Target, a putative NADPH-dependent 1-acyldihydroxyacetone phosphate reductase from leotiomyceta, possibly one domain of it: MAAKQTVLITGCSTGGIGHALALEFQARGLHVFATARSISKMASLEGLPDVTLLSLDVTSEASIAAAVAAVSEDASTGGKLDYLVNNAGGQTLGPLLDFDLKQARDMFEVNVFGAIAAVQAFAPLLIEAKGFVVNLTSITALMYPPWMGE

Starting binder, a nanobody (VHH) of 126 residues, numbered sequentially rather than by an antibody scheme: QVQLVESGGGLVQAGGSLRLSCAASGRSISDFSMGWFRQAQGKEREFVATISGSRGSTYYTNSVKGRFTISRDDATNTVYLQMNSLKPEDTAIYYCAAAEIQSRRLFQKASLINYWGQGTQVTVSS

Structure prediction before any mutation:
């Protein structure tokens, strides 16, 4: 039996892009490690076949390490990771001029440092699987021009 | 950081019942998959039951199905294990467990459990 490909998606709270991606990847036959800061925020994904819910705070090294352990020790998927989708923090659409600096720093912690930390921690699993990283959490979420609203 | 405190253990005759409680503090049990493990003298800690945080879905090891019921009360931040038709083989220290994972197969791995209670002794006499 061929093993399913696996994907981990950060930021899968109900109503968001990550949640929609989790549903789409599951429908395409992948095993999905859907993550959010709290598993209660992903209630609509609970019970779906080939979906594993993990708590993951990308700004926490301990939380990232626990998620890596969960993926690597999952014998049913072969302990591999074919895709990492960095979506936590997502795209925050709004004029740059309206940003509070605390809000901007918090966005950097998730969108930039959290994404880097996740890639670094999952890298051994991704390299072993010859996998891919998809970054939806980019600096552009912080740098949108004031008129960008569409 | 969550702290888990079990209670309700004790000595009971075979065929009897006990209800274990696990009071959580520091964080809501809705943040975790909750469950119970047990450890008999000279054996490894083994999975007993788990309950999901959102849907309340339950899963049990085969030897306790139909006899044990796991439940949760979010208002009191407490998880319960109702143990009926107890057998001498159920004698063990019972541990409350919390994991930041929603997977019944992964919850069964003690190494993936993030937080443990102190344990409560259950002794079933023949």

The site on the target had three parts. One was a stretch of helix and loop from Ser38 to Gly47, including Ile39, Ala43 and Glu46. Beside it lay a strand from Thr52 to Ser55, with His31 on another strand. Beyond that was a helical region bearing Ala69, Ala70, Glu73, Asp74 and Ser76. The binder's CDR1 and CDR2 loops met the first part, while CDR3 reached across all three.

Every structure and outcome here was computed, and none was measured. Each variant carried one edit to the binder and was compared with the running best, initially the starting design.

The first edit was Asp31Asn, in CDR1, where the aspartate formed a hydrogen bond with target Ser38. The predicted effect was strongly negative, and the variant could not be placed on the target with confidence. Asparagine is similar in size but uncharged, so the carboxylate may have mattered as the stronger acceptor for a serine hydroxyl.

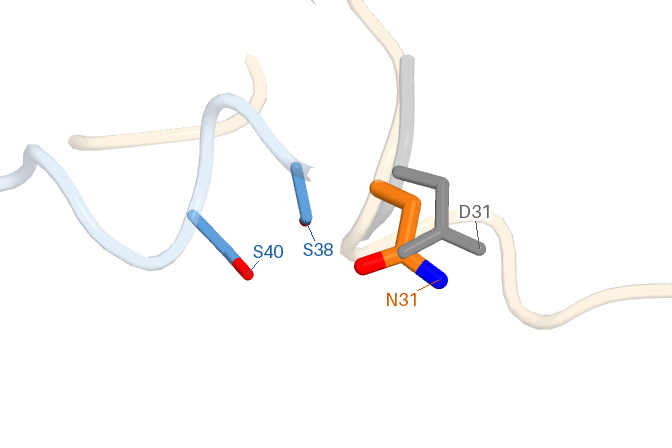
Asp31Asn laid onto the earlier design's pose near target Ser38 and Ser40, with the old side chain gray, the new one orange and target residues blue. Each close-up shows one of several predicted models, with close polar atoms joined by dashes; the text follows the consensus of the predictions, so the two can differ.

Ser111Arg changed a CDR3 serine that was hydrogen-bonded to target Glu73. The predicted effect was positive, and this variant became the running best. Arginine lay against Glu73 and formed a salt bridge with it, while binder Gln102 gained contact with target Glu46. A long, positively charged side chain probably suited the glutamate better than a short hydroxyl did.

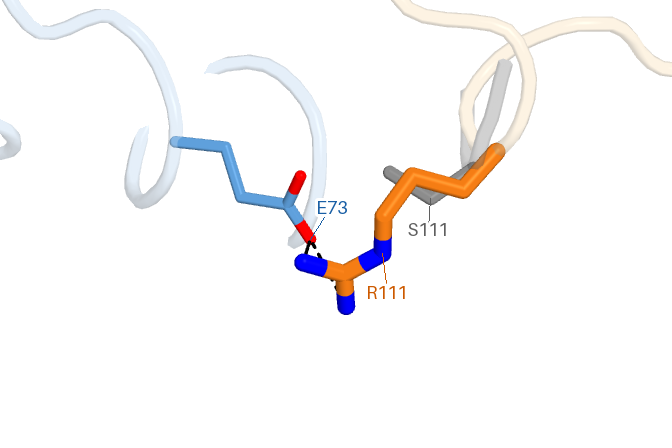
Ser111Arg beside target Glu73.

Arg111Asn then replaced that arginine, the salt-bridge partner of target Glu73. This had a large negative predicted effect, with no reliable binding pose, and arginine stayed. Asparagine lacks both the charge and the reach of arginine. Yet serine lacks them too and had supported an interface, so the missing salt bridge cannot be the whole explanation.

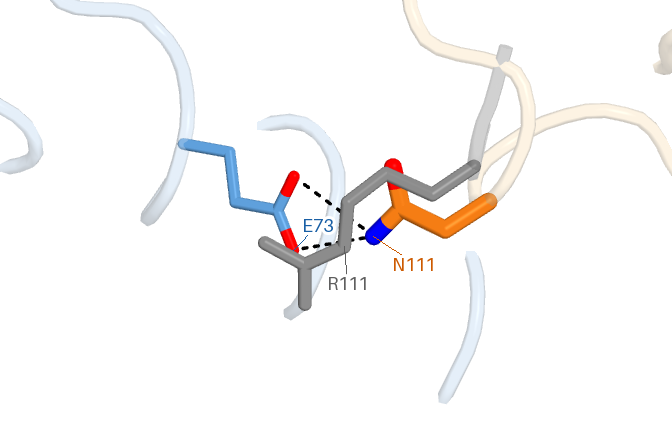
Arg111Asn beside target Glu73.

Ile101Leu altered a CDR3 residue that rested on Leu54 of the target strand. Here the predicted effect was positive, and leucine was carried forward. It touched the same Leu54, while binder Gln102 lost its contact with target Ile39. Moving the side-chain branch may have eased the local fit in this design, but the contacts do not explain the gain.

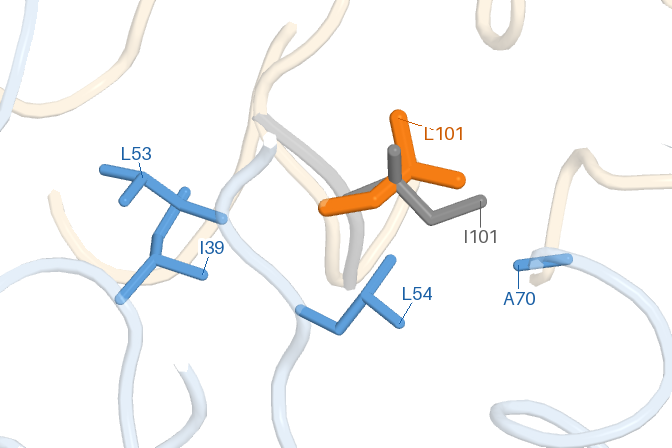
Ile101Leu among target Ile39, Leu53, Leu54 and Ala70.

In CDR2, Gly53Pro replaced a glycine that had no consistent contact with the target. The predicted effect was strongly positive, giving a new running best. The proline ring nestled against target Ile39 and Glu46, adding nonpolar surface where there had been no side chain. Proline also restricts the backbone, so it may have steadied a loop whose neighbouring residues already bonded to that glutamate.

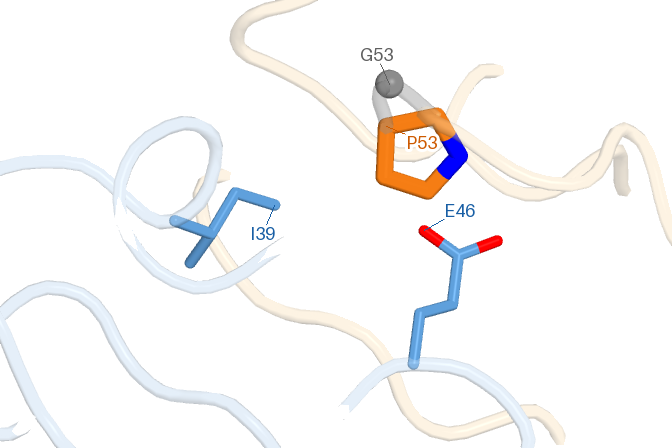
Gly53Pro with target Ile39 and Glu46.

Leu106Tyr changed a CDR3 leucine lying against target Ala70 and Asp74. A large negative effect was predicted, and the leucine was retained. No dependable pose emerged for the variant. The longer, rigid aromatic side chain may have been too bulky for the space beside the helix.

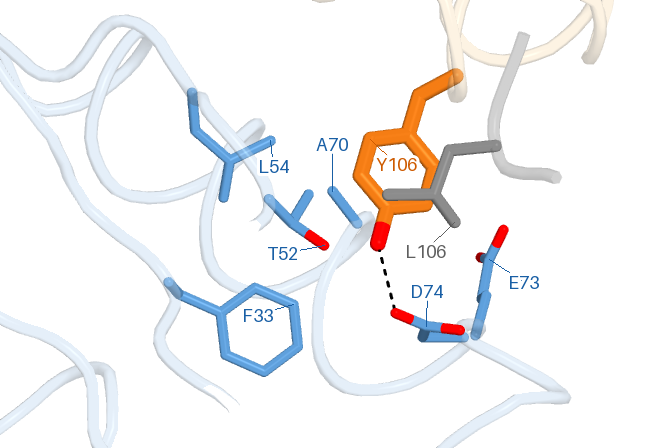
Leu106Tyr near target Thr52, Leu54, Ala70, Glu73 and Asp74.

Lys109Arg exchanged one basic residue for another at a CDR3 position touching target Glu73. The predicted effect was neutral, so lysine remained. Arginine made a salt bridge with Glu73 and a hydrogen bond to its backbone. Binder Arg111 already paired with this glutamate, which may have left little to gain from a second partner.

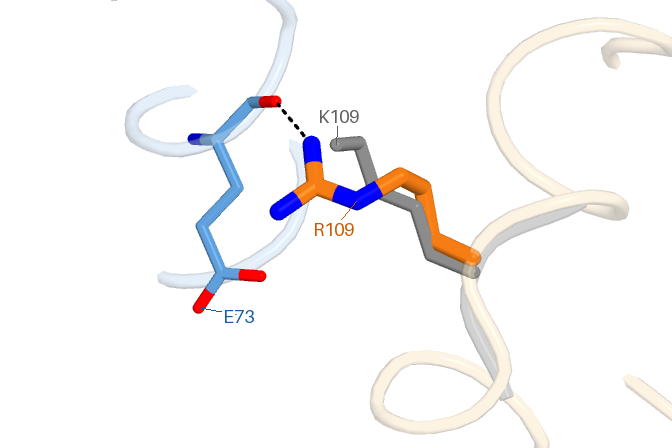
Lys109Arg beside target Glu73.

Ser54Met concerned a CDR2 serine that touched target Ala43 and bonded to target Glu46 through both side chain and backbone. The predicted effect was negligible, and the edit was not kept. Methionine preserved the backbone bond and spread over target Ile39, Ser40, Ala43 and Glu46. The broader contact may simply have offset the loss of the hydroxyl's hydrogen bond.

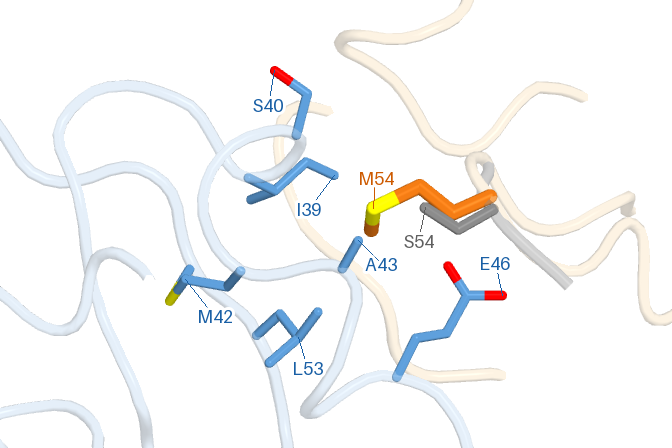
Ser54Met among target Ile39, Ser40, Ala43 and Glu46.

Leu101Phe put an aromatic ring in place of the leucine resting on target Leu54. With a neutral predicted effect, it left the running best unchanged. Phenylalanine also contacted Leu54 and found no further partner. The position appeared to have room for a larger hydrophobic group without rewarding it.

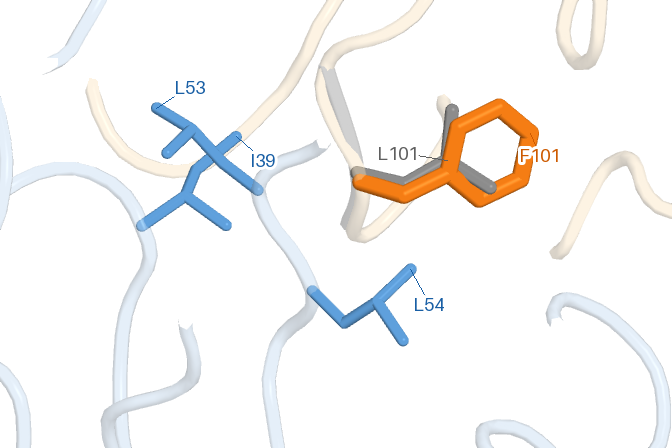
Leu101Phe near target Ile39, Leu53 and Leu54.

Ser30Asn edited a CDR1 serine that only grazed target Ser40. No appreciable effect was predicted, and serine stayed. Asparagine made the same marginal contact, as might be expected at the rim of an interface, where small polar residues mostly face water.

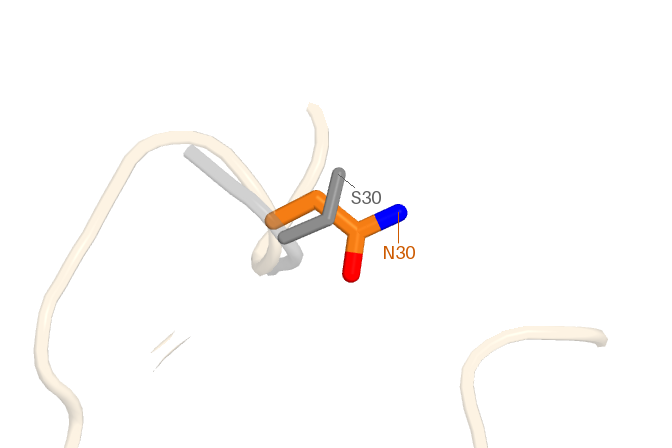
Ser30Asn, with no target residue close enough to be drawn.

Leu112Met changed the CDR3 leucine that covered Ala69, Ala70 and Glu73 on the target helix. The predicted effect was again neutral, and leucine was kept. Methionine covered the same residues, while binder Lys109 shifted from lying against Glu73 to forming a salt bridge and a hydrogen bond with it. A flexible nonpolar chain of similar volume seemed to fit the small alanines about equally well.

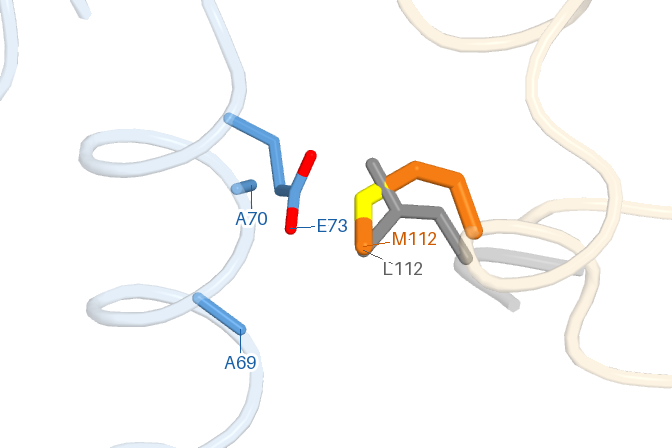
Leu112Met against target Ala69, Ala70 and Glu73.

Ser103Leu enlarged a CDR3 residue that just brushed Thr52 on the target strand. Its predicted effect was strongly negative, leaving the running best in place. The variant had no convincing placement on the target. Leucine may have crowded the strand and disturbed the backbone pairing of binder Gln102 next door. A residue that makes little contact can still have little room to grow.

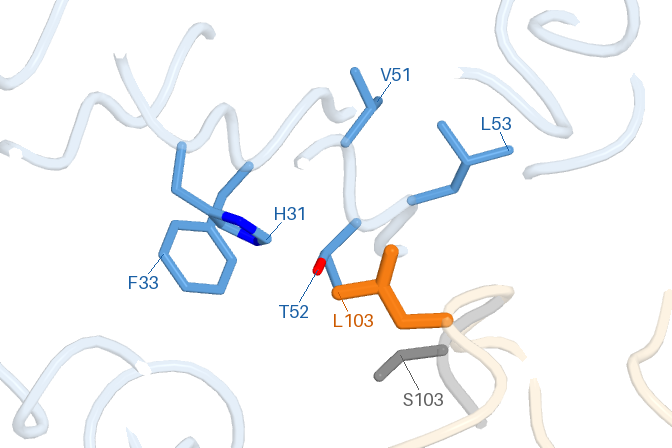
Ser103Leu laid onto the earlier design's pose, near target His31, Phe33, Val51, Thr52 and Leu53.

Arg55Val replaced a CDR2 arginine that leaned on target Glu46 and bonded to it through the binder backbone. The predicted effect was essentially nil, and arginine remained. Valine preserved both interactions despite being short and uncharged. This suggested that the position contributed mainly through its backbone, even with an acidic partner so close.

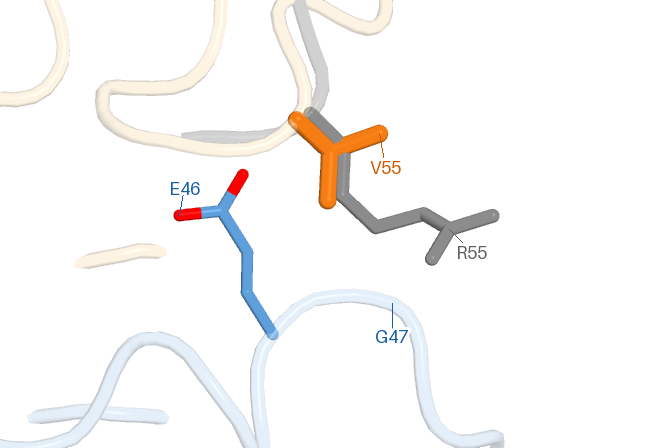
Arg55Val near target Glu46 and Gly47.

Leu112Tyr returned to the leucine over target Ala69, Ala70 and Glu73. For this variant the predicted effect was large and negative, so it was discarded. Tyrosine held no stable contact with the target. Binder Leu106 also lost target Asp74, and binder Lys109 lost target Glu73. Since methionine had been tolerated, the ring's bulk and rigidity probably displaced this part of CDR3 from the helix.

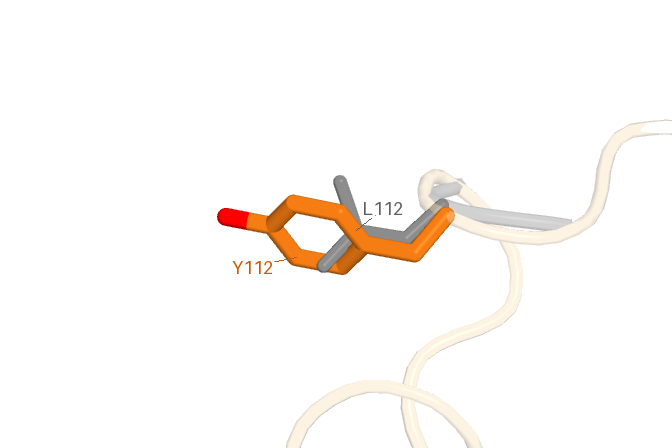
Leu112Tyr with the old binder laid onto the new pose, and no target residue close enough to be drawn.

Pro53Asn replaced the CDR2 proline that sat against target Ile39 and Glu46. The predicted effect was negative, and proline stayed. Asparagine still touched Ile39 but no longer Glu46, and binder Ser54 lost its contact with target Ala43. Proline had now outperformed both glycine and asparagine, consistent with a benefit from its compact ring and constrained backbone.

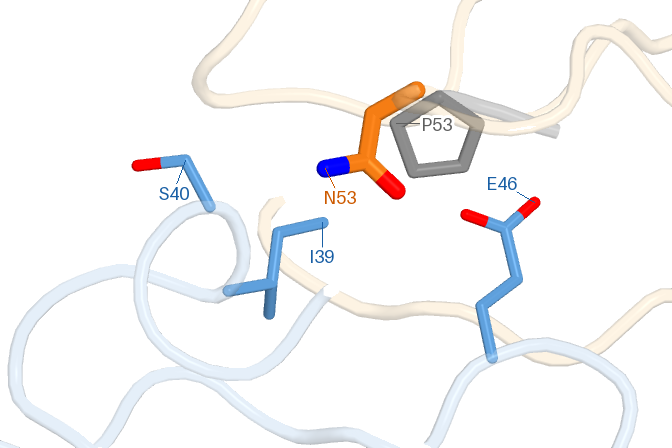
Pro53Asn near target Ile39, Ser40 and Glu46.

Ser54Asn revisited the serine that touched target Ala43 and hydrogen-bonded to target Glu46. The predicted effect proved neutral, and the running best did not change. Asparagine kept the Ala43 contact and both bonds to Glu46, and also lay against the glutamate. Serine, methionine and asparagine all shared the backbone bond, which may explain why they fared alike.

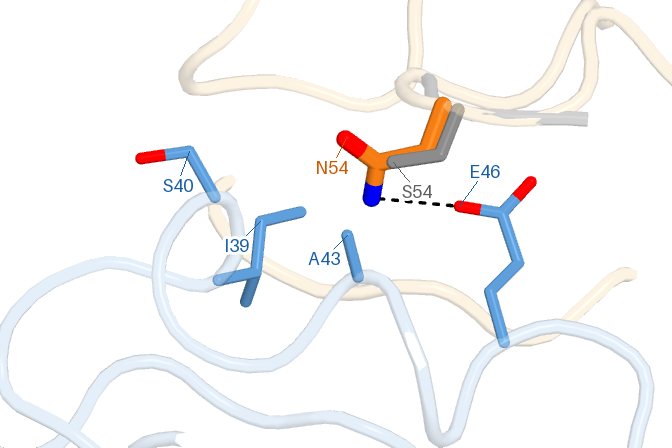
Ser54Asn among target Ile39, Ser40, Ala43 and Glu46.

Phe32Tyr added a hydroxyl to a CDR1 ring that only skimmed target Ile39. Little or no effect was predicted, and phenylalanine was retained. Tyrosine remained just as peripheral, and the hydroxyl found no target partner. Binder Glu100 lost a side-chain hydrogen bond to target Ser55, apparently at little cost.

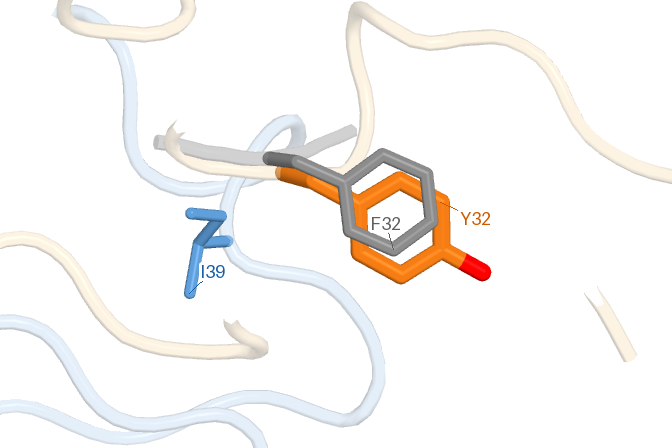
Phe32Tyr near target Ile39.

Leu101Ile restored the starting residue where leucine lay on target Leu54. The predicted effect was neutral, so leucine stayed. Isoleucine made the same contact. The earlier advantage of leucine therefore did not reappear in a binder that now carried Pro53. It may have depended on the surrounding design, and it should not be read as a general preference for leucine.

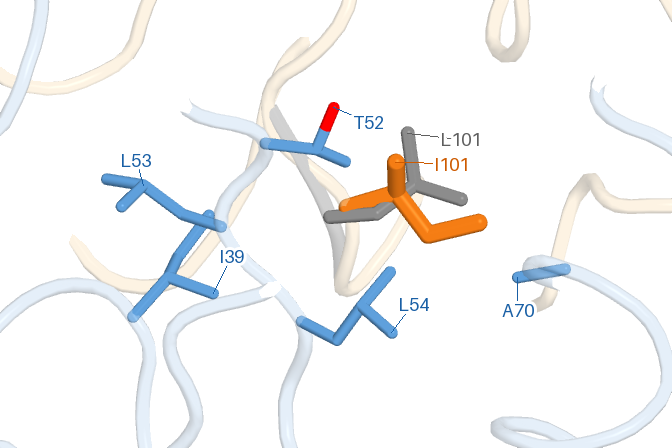
Leu101Ile among target Ile39, Thr52, Leu53, Leu54 and Ala70.

The best design overall carried Gly53Pro + Ile101Leu + Ser111Arg. Its modelled interface was a confident one, and the predicted effect relative to the start was strongly positive.

Its sequence was: QVQLVESGGGLVQAGGSLRLSCAASGRSISDFSMGWFRQAQGKEREFVATISPSRGSTYYTNSVKGRFTISRDDATNTVYLQMNSLKPEDTAIYYCAAAELQSRRLFQKARLINYWGQGTQVTVSS

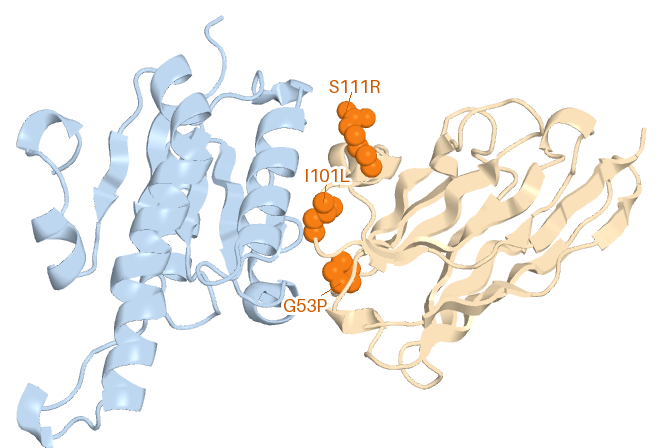
The whole final complex, with the target pale blue, the binder pale orange and the side chains that differ from the start as orange spheres.

At the first part of the site, the predictions favored proline at binder position 53, set against target Ile39 and Glu46, and aspartate at binder position 31, bonded to target Ser38 and Ser40. Target Glu46 also took hydrogen bonds from binder Ser52 and Ser54 and from the backbone at positions 54 and 55. Those two positions accepted quite different side chains, and peripheral positions 30 and 32 accepted conservative changes.

Along the strand, binder Glu100 and Gln102 paired backbone to backbone with target Ser55 and Leu53, respectively, although neither was edited to test its importance. Between them, the predictions were compatible with leucine, isoleucine or phenylalanine at position 101, all resting on target Leu54. They favored keeping the small serine at binder position 103.

At the helix, the predictions favored arginine at binder position 111 opposite target Glu73, supported by either lysine or arginine at 109. Binder Arg105, also untested, supplied a further salt bridge to target Asp74. The alanine patch was best covered by medium-sized nonaromatic hydrophobic side chains, leucine at binder position 106 and leucine or methionine at 112. The substitutions to avoid, on these predictions, were tyrosine at 106 or 112, leucine at 103, and asparagine at 31, 53 or 111.